The surface this binder covers is mostly helical: a patch of one tyrosine and several aliphatic side chains, bordered by charged and polar groups. It belongs to an HTH arsR-type domain-containing protein from the Terrabacteria group, and the binder is a 70-residue miniprotein.

Target sequence: MAEENATSQPTHAVCESDGMPEEELLYDLADLFKVFSDTTRIKILYALMSDELSVNDLAEAIGTSQSAVSHQLRILKQSHLVKFRRDGRNIHYSLADDHVLTILDQGLTHICE

Starting binder: PEILEAFTVKDKDGELVNVEIYRKDGKLRANLTPEDPSKKAPQGVGMFKLDGKFYVFHFNPKQYFIILLQ

A model of the two together, with the target as the first chain:
């Protein structure tokens, strides 16, 4: 049996150009916006735009506990917005998606118009 | 106005932008100066610290946002 790599599996939809997306694509889009609907997750994403950071660094930067940060990072990782790498005993998080800045930019632009 | 903090950030294209933070009418404001004045208006994100608190500086060609992370 082939080894499963959960991070490489498609989520729910195929992005196709031949007509309307399947309804599952709209559910995936909605789920993406749910990930952005939390201020702690938004703060984590902003902090990671400048550099790779550990859980401890993120907790310090946004003023919350390491356990709260770890919880939110798990959600962000499952949504493919962040990734990590090991450096010895340390784990460093970084953005995995190039669109985070653009999404936040459009949201803030709309709100501040 | 008195400059409260000054730093350099990279925009999304790797170009350097000088940022000066000041206060006006009780609100934080910024001056942005690309190091290469021939470049288009920058877009990007930086982080800075002021009075022991972390802030995000989010900018695009039209405007900027200063966001307290706490």
């Amino acid at each position: 049996m082939a080894e499963e790599n959960a991070t490489s599996q498609p989520t729910h939809a195929v992005c196709e150009s031949d007509g309307m997306p399947e309804e599952e694509l709209l559910y995936d889009l909605a789920d993406l916006f749910k990930v952005f609907s939390d201020t702690t997750r938004i703060k984590i994403l902003y902090a990671l735009m400048s550099d790779e950071l550990s859980v401890n660094d993120l907790a310090e930067a946004i003023g919350t506990s390491q356990s709260a940060v770890s919880h939110q990072l798990r959600i962000l990782k499952q949504s493919h917005l962040v990734k990590f790498r090991r450096d010895g005993r340390n784990i460093h998080y970084s953005l995995a998606d190039d669109h985070v800045l653009t999404i936040l930019d459009q949201g803030l632009t709309h709100i501040c118009e | 106005p008195e400059i409260l903090e000054a730093f350099t950030v990279k925009d999304k294209d790797g170009e350097l932008v000088n940022v000066e933070i000041y206060r006006k009418d009780g609100k934080l404001r910024a001056n942005l100066t690309p190091e290469d004045p021939s470049k288009k208006a920058p877009q990007g994100v930086g982080m800075f610290k002021l009075d022991g608190k972390f802030y995000v500086f989010h900018f695009n060609p039209k405007q900027y946002f200063i966001i307290l992370l706490q």

All structures here are computed, and each verdict on binding comes from assessing a modelled interface, with nothing measured.

The binder initially presents three strands. Its V45, V56, H58 and I67 surround target Y46, while H58 and N60 hydrogen-bond to target D105. On one flank, binder M47, F54 and L69 meet target A47, E60, A61, I62 and K43; on the other, binder F65 covers target L108 and C112. Each variant mutates the running best, and its mutations are kept only if it improves on that design.

## Variant 1

What happens when M47H, F54W and F65M change both flanks at once? Computed binding goes down sharply. The original side chains touch target A47, E60/A61 and L108/C112 respectively, but the variant cannot be placed reliably. A polar ring beside a small alanine may fit poorly, though any of the three mutations could be responsible.

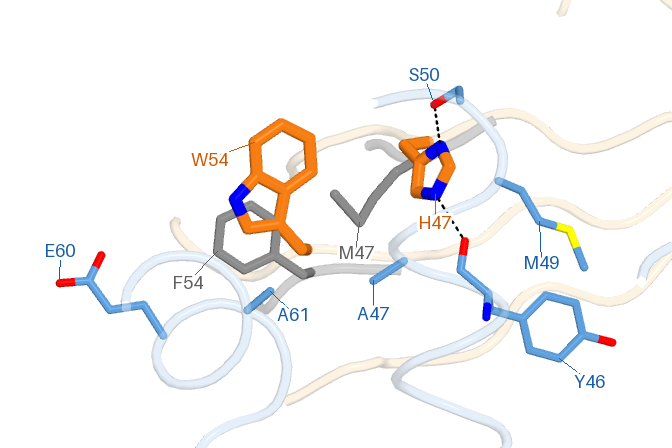
M47H and F54W near target A47, E60 and A61, with old side chains gray, new ones orange and target residues blue. In every panel, a dashed line is a polar contact in that particular model; the discussion ignores those that don't recur across predictions.

## Variant 2

How do F54L and L69M fare? The pair is predicted to be neutral. Binder L54 keeps target A61 but loses E60, while M69, in the terminal loop, gives up target I62 and retains both its contact and its backbone hydrogen bond with K43. This edge seems to accept some exchange among hydrophobic side chains.

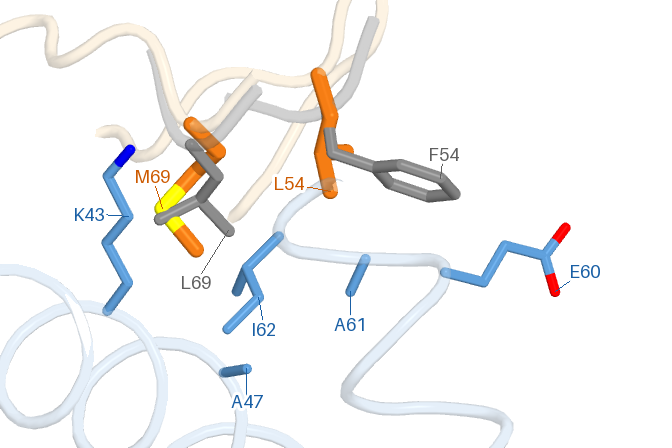
L69M and F54L beside target K43, E60, A61 and I62.

## Variant 3

What about M47V with F54Y? The calculation strongly disfavors them. No dependable complex emerges, so new contacts cannot be read. Valine may be too short to reach target A47 as methionine does, but tyrosine also adds a hydroxyl near target E60 and A61.

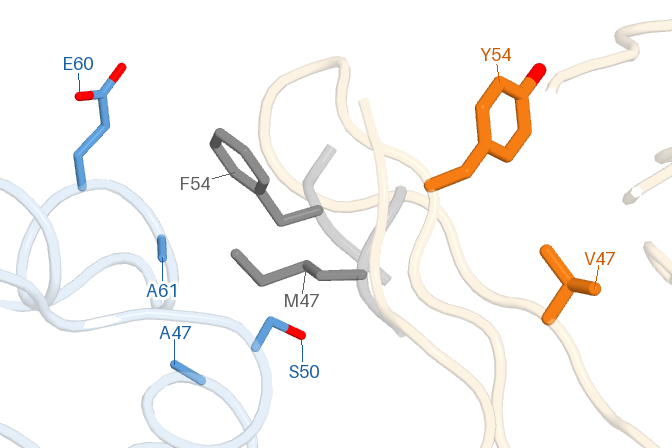
M47V and F54Y laid onto the earlier design's pose, near target A47, E60 and A61.

## Variant 4

Can threonine serve on both flanks, as M47T and F65T? Computed binding falls steeply, and the binder's position becomes uncertain. Both strand residues originally offer sizeable nonpolar surfaces, to target A47 and to L108 and C112. Short, polar threonine plausibly covers these less well.

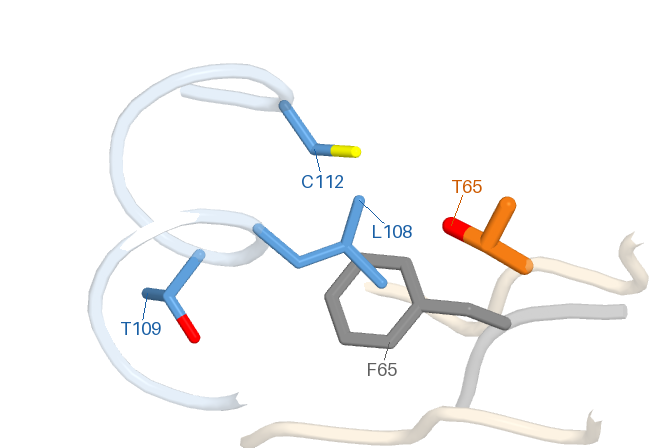
F65T near target L108, T109 and C112.

## Variant 5

What follows from V45A and L69H? They are predicted to be highly deleterious. Binder V45 rests against target Y46 and M49, and L69 against K43 and I62. With one shortened and the other more polar, the model finds no convincing arrangement, perhaps for lack of hydrophobic contact.

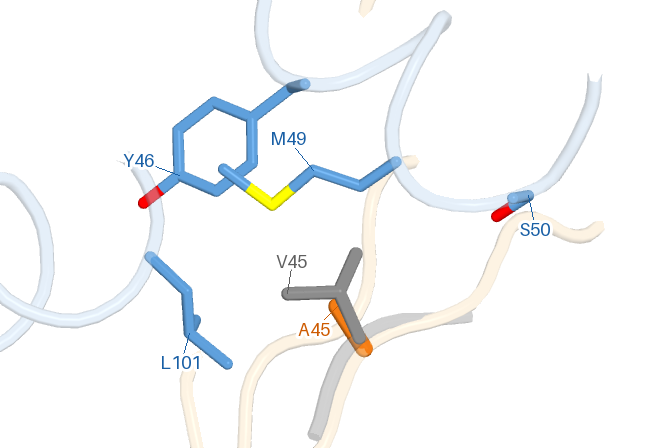
V45A laid onto the earlier design's pose, near target Y46, M49 and L101.

## Variant 6

Do R29E and Q43I make a difference? Computed binding goes up, and this becomes the running best. Binder position 29, on another strand, makes no lasting target contact either way. In a loop, Q43 only grazes target D105, whereas I43 lies against both L101 and D105. That added nonpolar cover is the likelier cause, although the charge reversal is not tested separately and binder H58 loses touch with target L104 and L108.

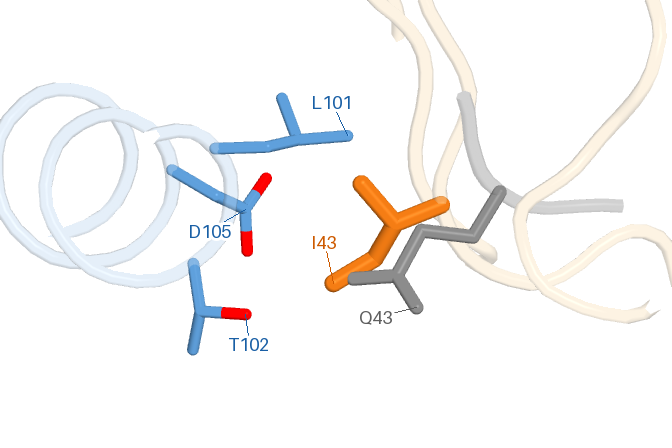
Q43I beside target L101, T102 and D105.

## Variant 7

How does the interface respond to V45L and M47R? The calculation disfavors the pair. Binder L45 touches the same target residues that valine now does: Y46, M49 and L101. R47 leaves target A47 for a hydrogen bond to S50 and a salt bridge with D51, and binder Q70 loses its hydrogen bond to the backbone of target E60. Polar gains may not repay these losses, or leucine may fit less snugly.

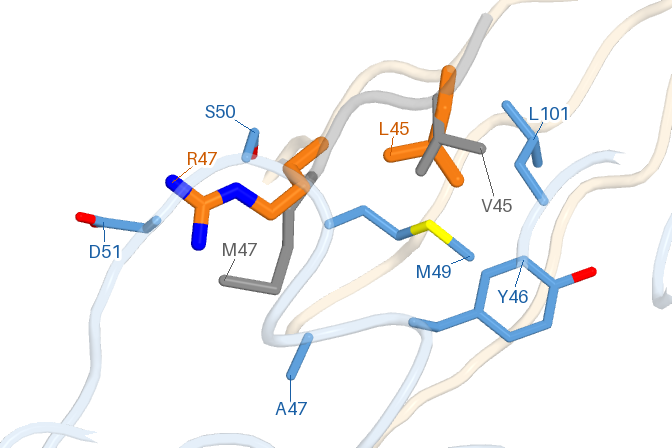
V45L and M47R among target Y46, A47, M49, S50, D51 and L101.

## Variant 8

What do K12R, Q63R and Q70N do around the rim? They are predicted to be beneficial, and all three enter the running best. Binder R12 hydrogen-bonds from a loop to target T102, where lysine had no stable partner. On the last strand, R63 turns a glancing contact into packing and a backbone hydrogen bond with target C112. Terminal N70 bonds to the backbone of target E60 and touches A61 as well as I62. Arginine's reach and hydrogen-bond donors may suit the rim, but the credit cannot be divided.

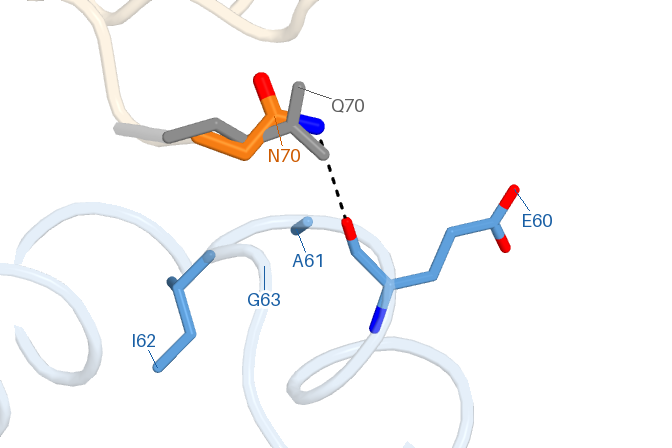
Q70N beside target E60, A61 and I62.

## Variant 9

Where do R12M and V45S lead? Computed binding drops a long way. Binder M12 touches target D98 and L101 but forfeits the T102 hydrogen bond. S45 keeps only target M49, losing Y46 and L101. Binder H58 also loses those two, including its hydrogen bond to Y46, and meets target M49 and L108 instead. A small polar residue at 45 may unsettle the centre of the interface.

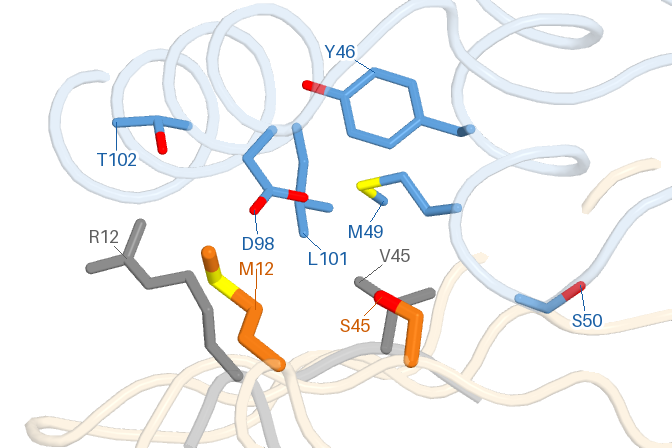
V45S and R12M with target Y46, M49, D98, L101 and T102.

## Variant 10

What is the effect of G44V, V45F and L69V? The trio is heavily disfavored by the calculation, which yields no trustworthy binding mode. Binder G44 skims target L101 and V45 already meets it, so enlarging both could crowd the strand. Valine at 69 might also fall short of target K43 and I62.

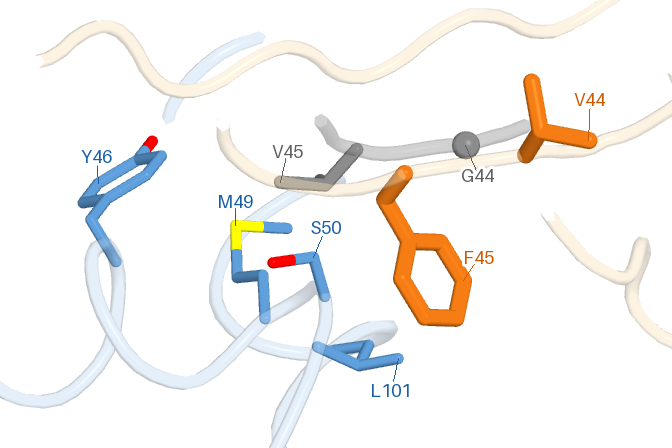
V45F and G44V near target Y46, M49 and L101.

## Variant 11

How are charges received at the binder's tail, with L69R and N70D? They are predicted to be severely deleterious, and the docking is unresolved. Arginine would put positive charge near target K43, and aspartate negative charge near target E60, whose backbone carbonyl it could not donate a side-chain hydrogen bond to. Either mismatch could contribute.

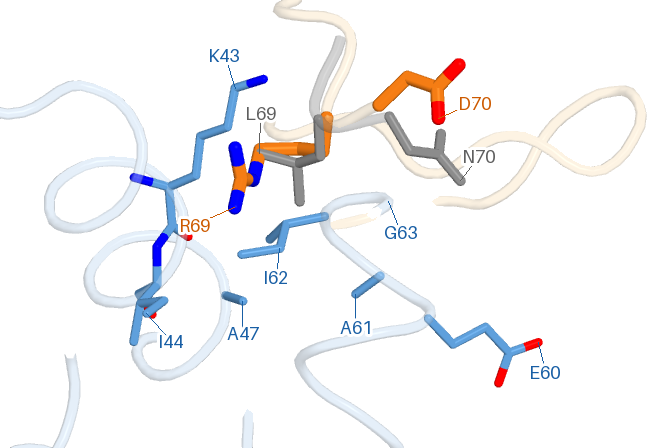
L69R and N70D laid onto the earlier design's pose, near target K43, E60 and I62.

## Variant 12

What comes of P42A and F65Y? The calculation favors them, and both join the running best. Binder position 42 stays clear of the target, and Y65 covers target L108 and C112 just as phenylalanine does. The contacts do not explain the gain; altered loop flexibility or a more polar ring edge are possibilities.

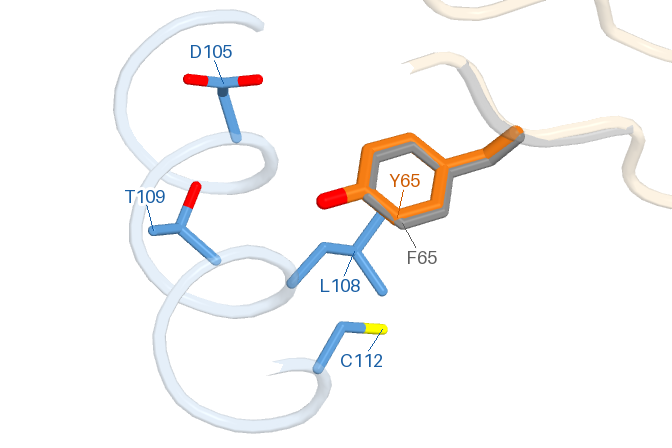
F65Y beside target L108, T109 and C112.

## Variant 13

Do I43L and N70Q shift the balance? Computed binding stays about level. Binder L43 still meets target L101 and D105, suggesting that either aliphatic shape serves. Q70 keeps the bond to target E60's backbone and trades A61 for G63. Binder R12 adds a hydrogen bond to target D98's backbone and a contact with L101, without net benefit.

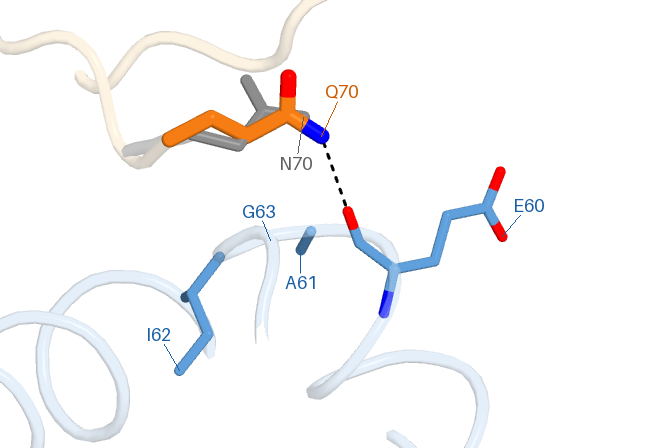
N70Q beside target E60, A61, I62 and G63.

## Variant 14

And I43R together with V45I? Computed binding goes down. Binder R43 keeps target L101 and D105, adds T102 and forms a salt bridge with D105, while I45 retains valine's partners. No lost contact explains the decline. Burying charge beside target L101, or extra bulk at 45, could be costly.

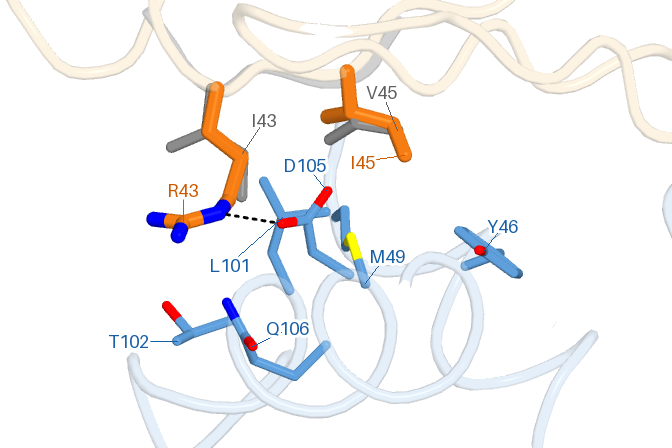
I43R and V45I among target Y46, M49, L101, T102 and D105.

## Variant 15

What do two glutamines, I43Q and L69Q, bring? The calculation disfavors them by a wide margin and cannot settle on a complex. Both replace aliphatic contacts, with target L101 and I62 among others. Since the starting binder docks with Q43, suspicion falls more on L69Q, though it is not isolated.

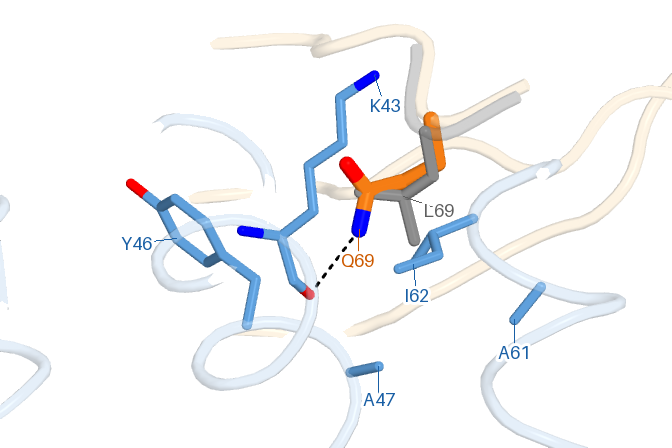
L69Q near target K43, A61 and I62.

## Variant 16

What if V56A accompanies N70Q? The combination is predicted to be neutral. Binder A56 still touches target Y46 from its strand, so valine's full bulk appears dispensable. Q70 again keeps its bond to target E60 and swaps A61 for G63, and binder R12 again bonds to target D98's backbone.

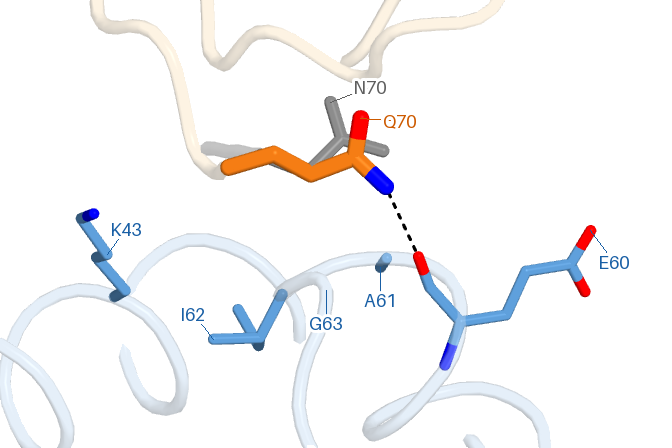
N70Q with target E60, A61, I62 and G63.

## Variant 17

How do the hydroxyls of F54Y and N60T perform? They are predicted to be deleterious. Binder Y54 keeps its packing and adds a hydrogen bond to target E60; binder R12 and L69 also gain contacts, with target D98 and A61 respectively. However, T60 scarcely reaches target D105, to which asparagine hydrogen-bonds. That loss is the likelier cause, though tyrosine may share the blame.

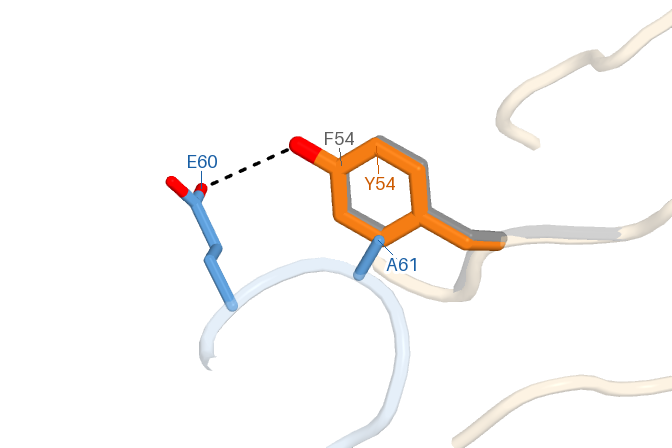
F54Y beside target E60 and A61.

## What this target wants

The best design overall is variant 12, carrying K12R, R29E, P42A, Q43I, Q63R, F65Y and Q70N. Its modelled interface is confident, and its predicted binding is far better than that of the start.

Final binder: PEILEAFTVKDRDGELVNVEIYRKDGKLEANLTPEDPSKKAAIGVGMFKLDGKFYVFHFNPKRYYIILLN

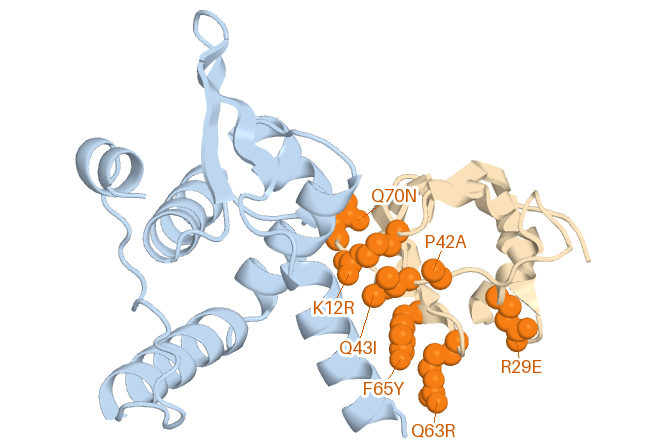
The final complex, target pale blue and binder pale orange, with side chains that differ from the start as orange spheres.

The predictions favor a hydrophobic centre around target Y46, M49 and L101: valine at binder 45, isoleucine or leucine at 43, and valine or alanine at 56, alongside the unvaried I67. Binder H58, also unvaried, and N60 supply hydrogen bonds to target D105, with H58 bonding to Y46 too.

On the flanks, they favor methionine at binder 47, phenylalanine or leucine at 54, an aromatic ring at 65, and leucine or methionine at 69. At the rim, the preferred designs have arginines at 12 and 63, reaching target T102 and C112, and an amide at 70 beside target E60.

Since mutations always come in groups, the warnings are inferences. The calculations argue against resizing V45, replacing M47, putting polar or charged groups at 69, and giving up N60's hydrogen bond. Neither variant that trades a nonpolar side chain for a salt bridge improves predicted binding.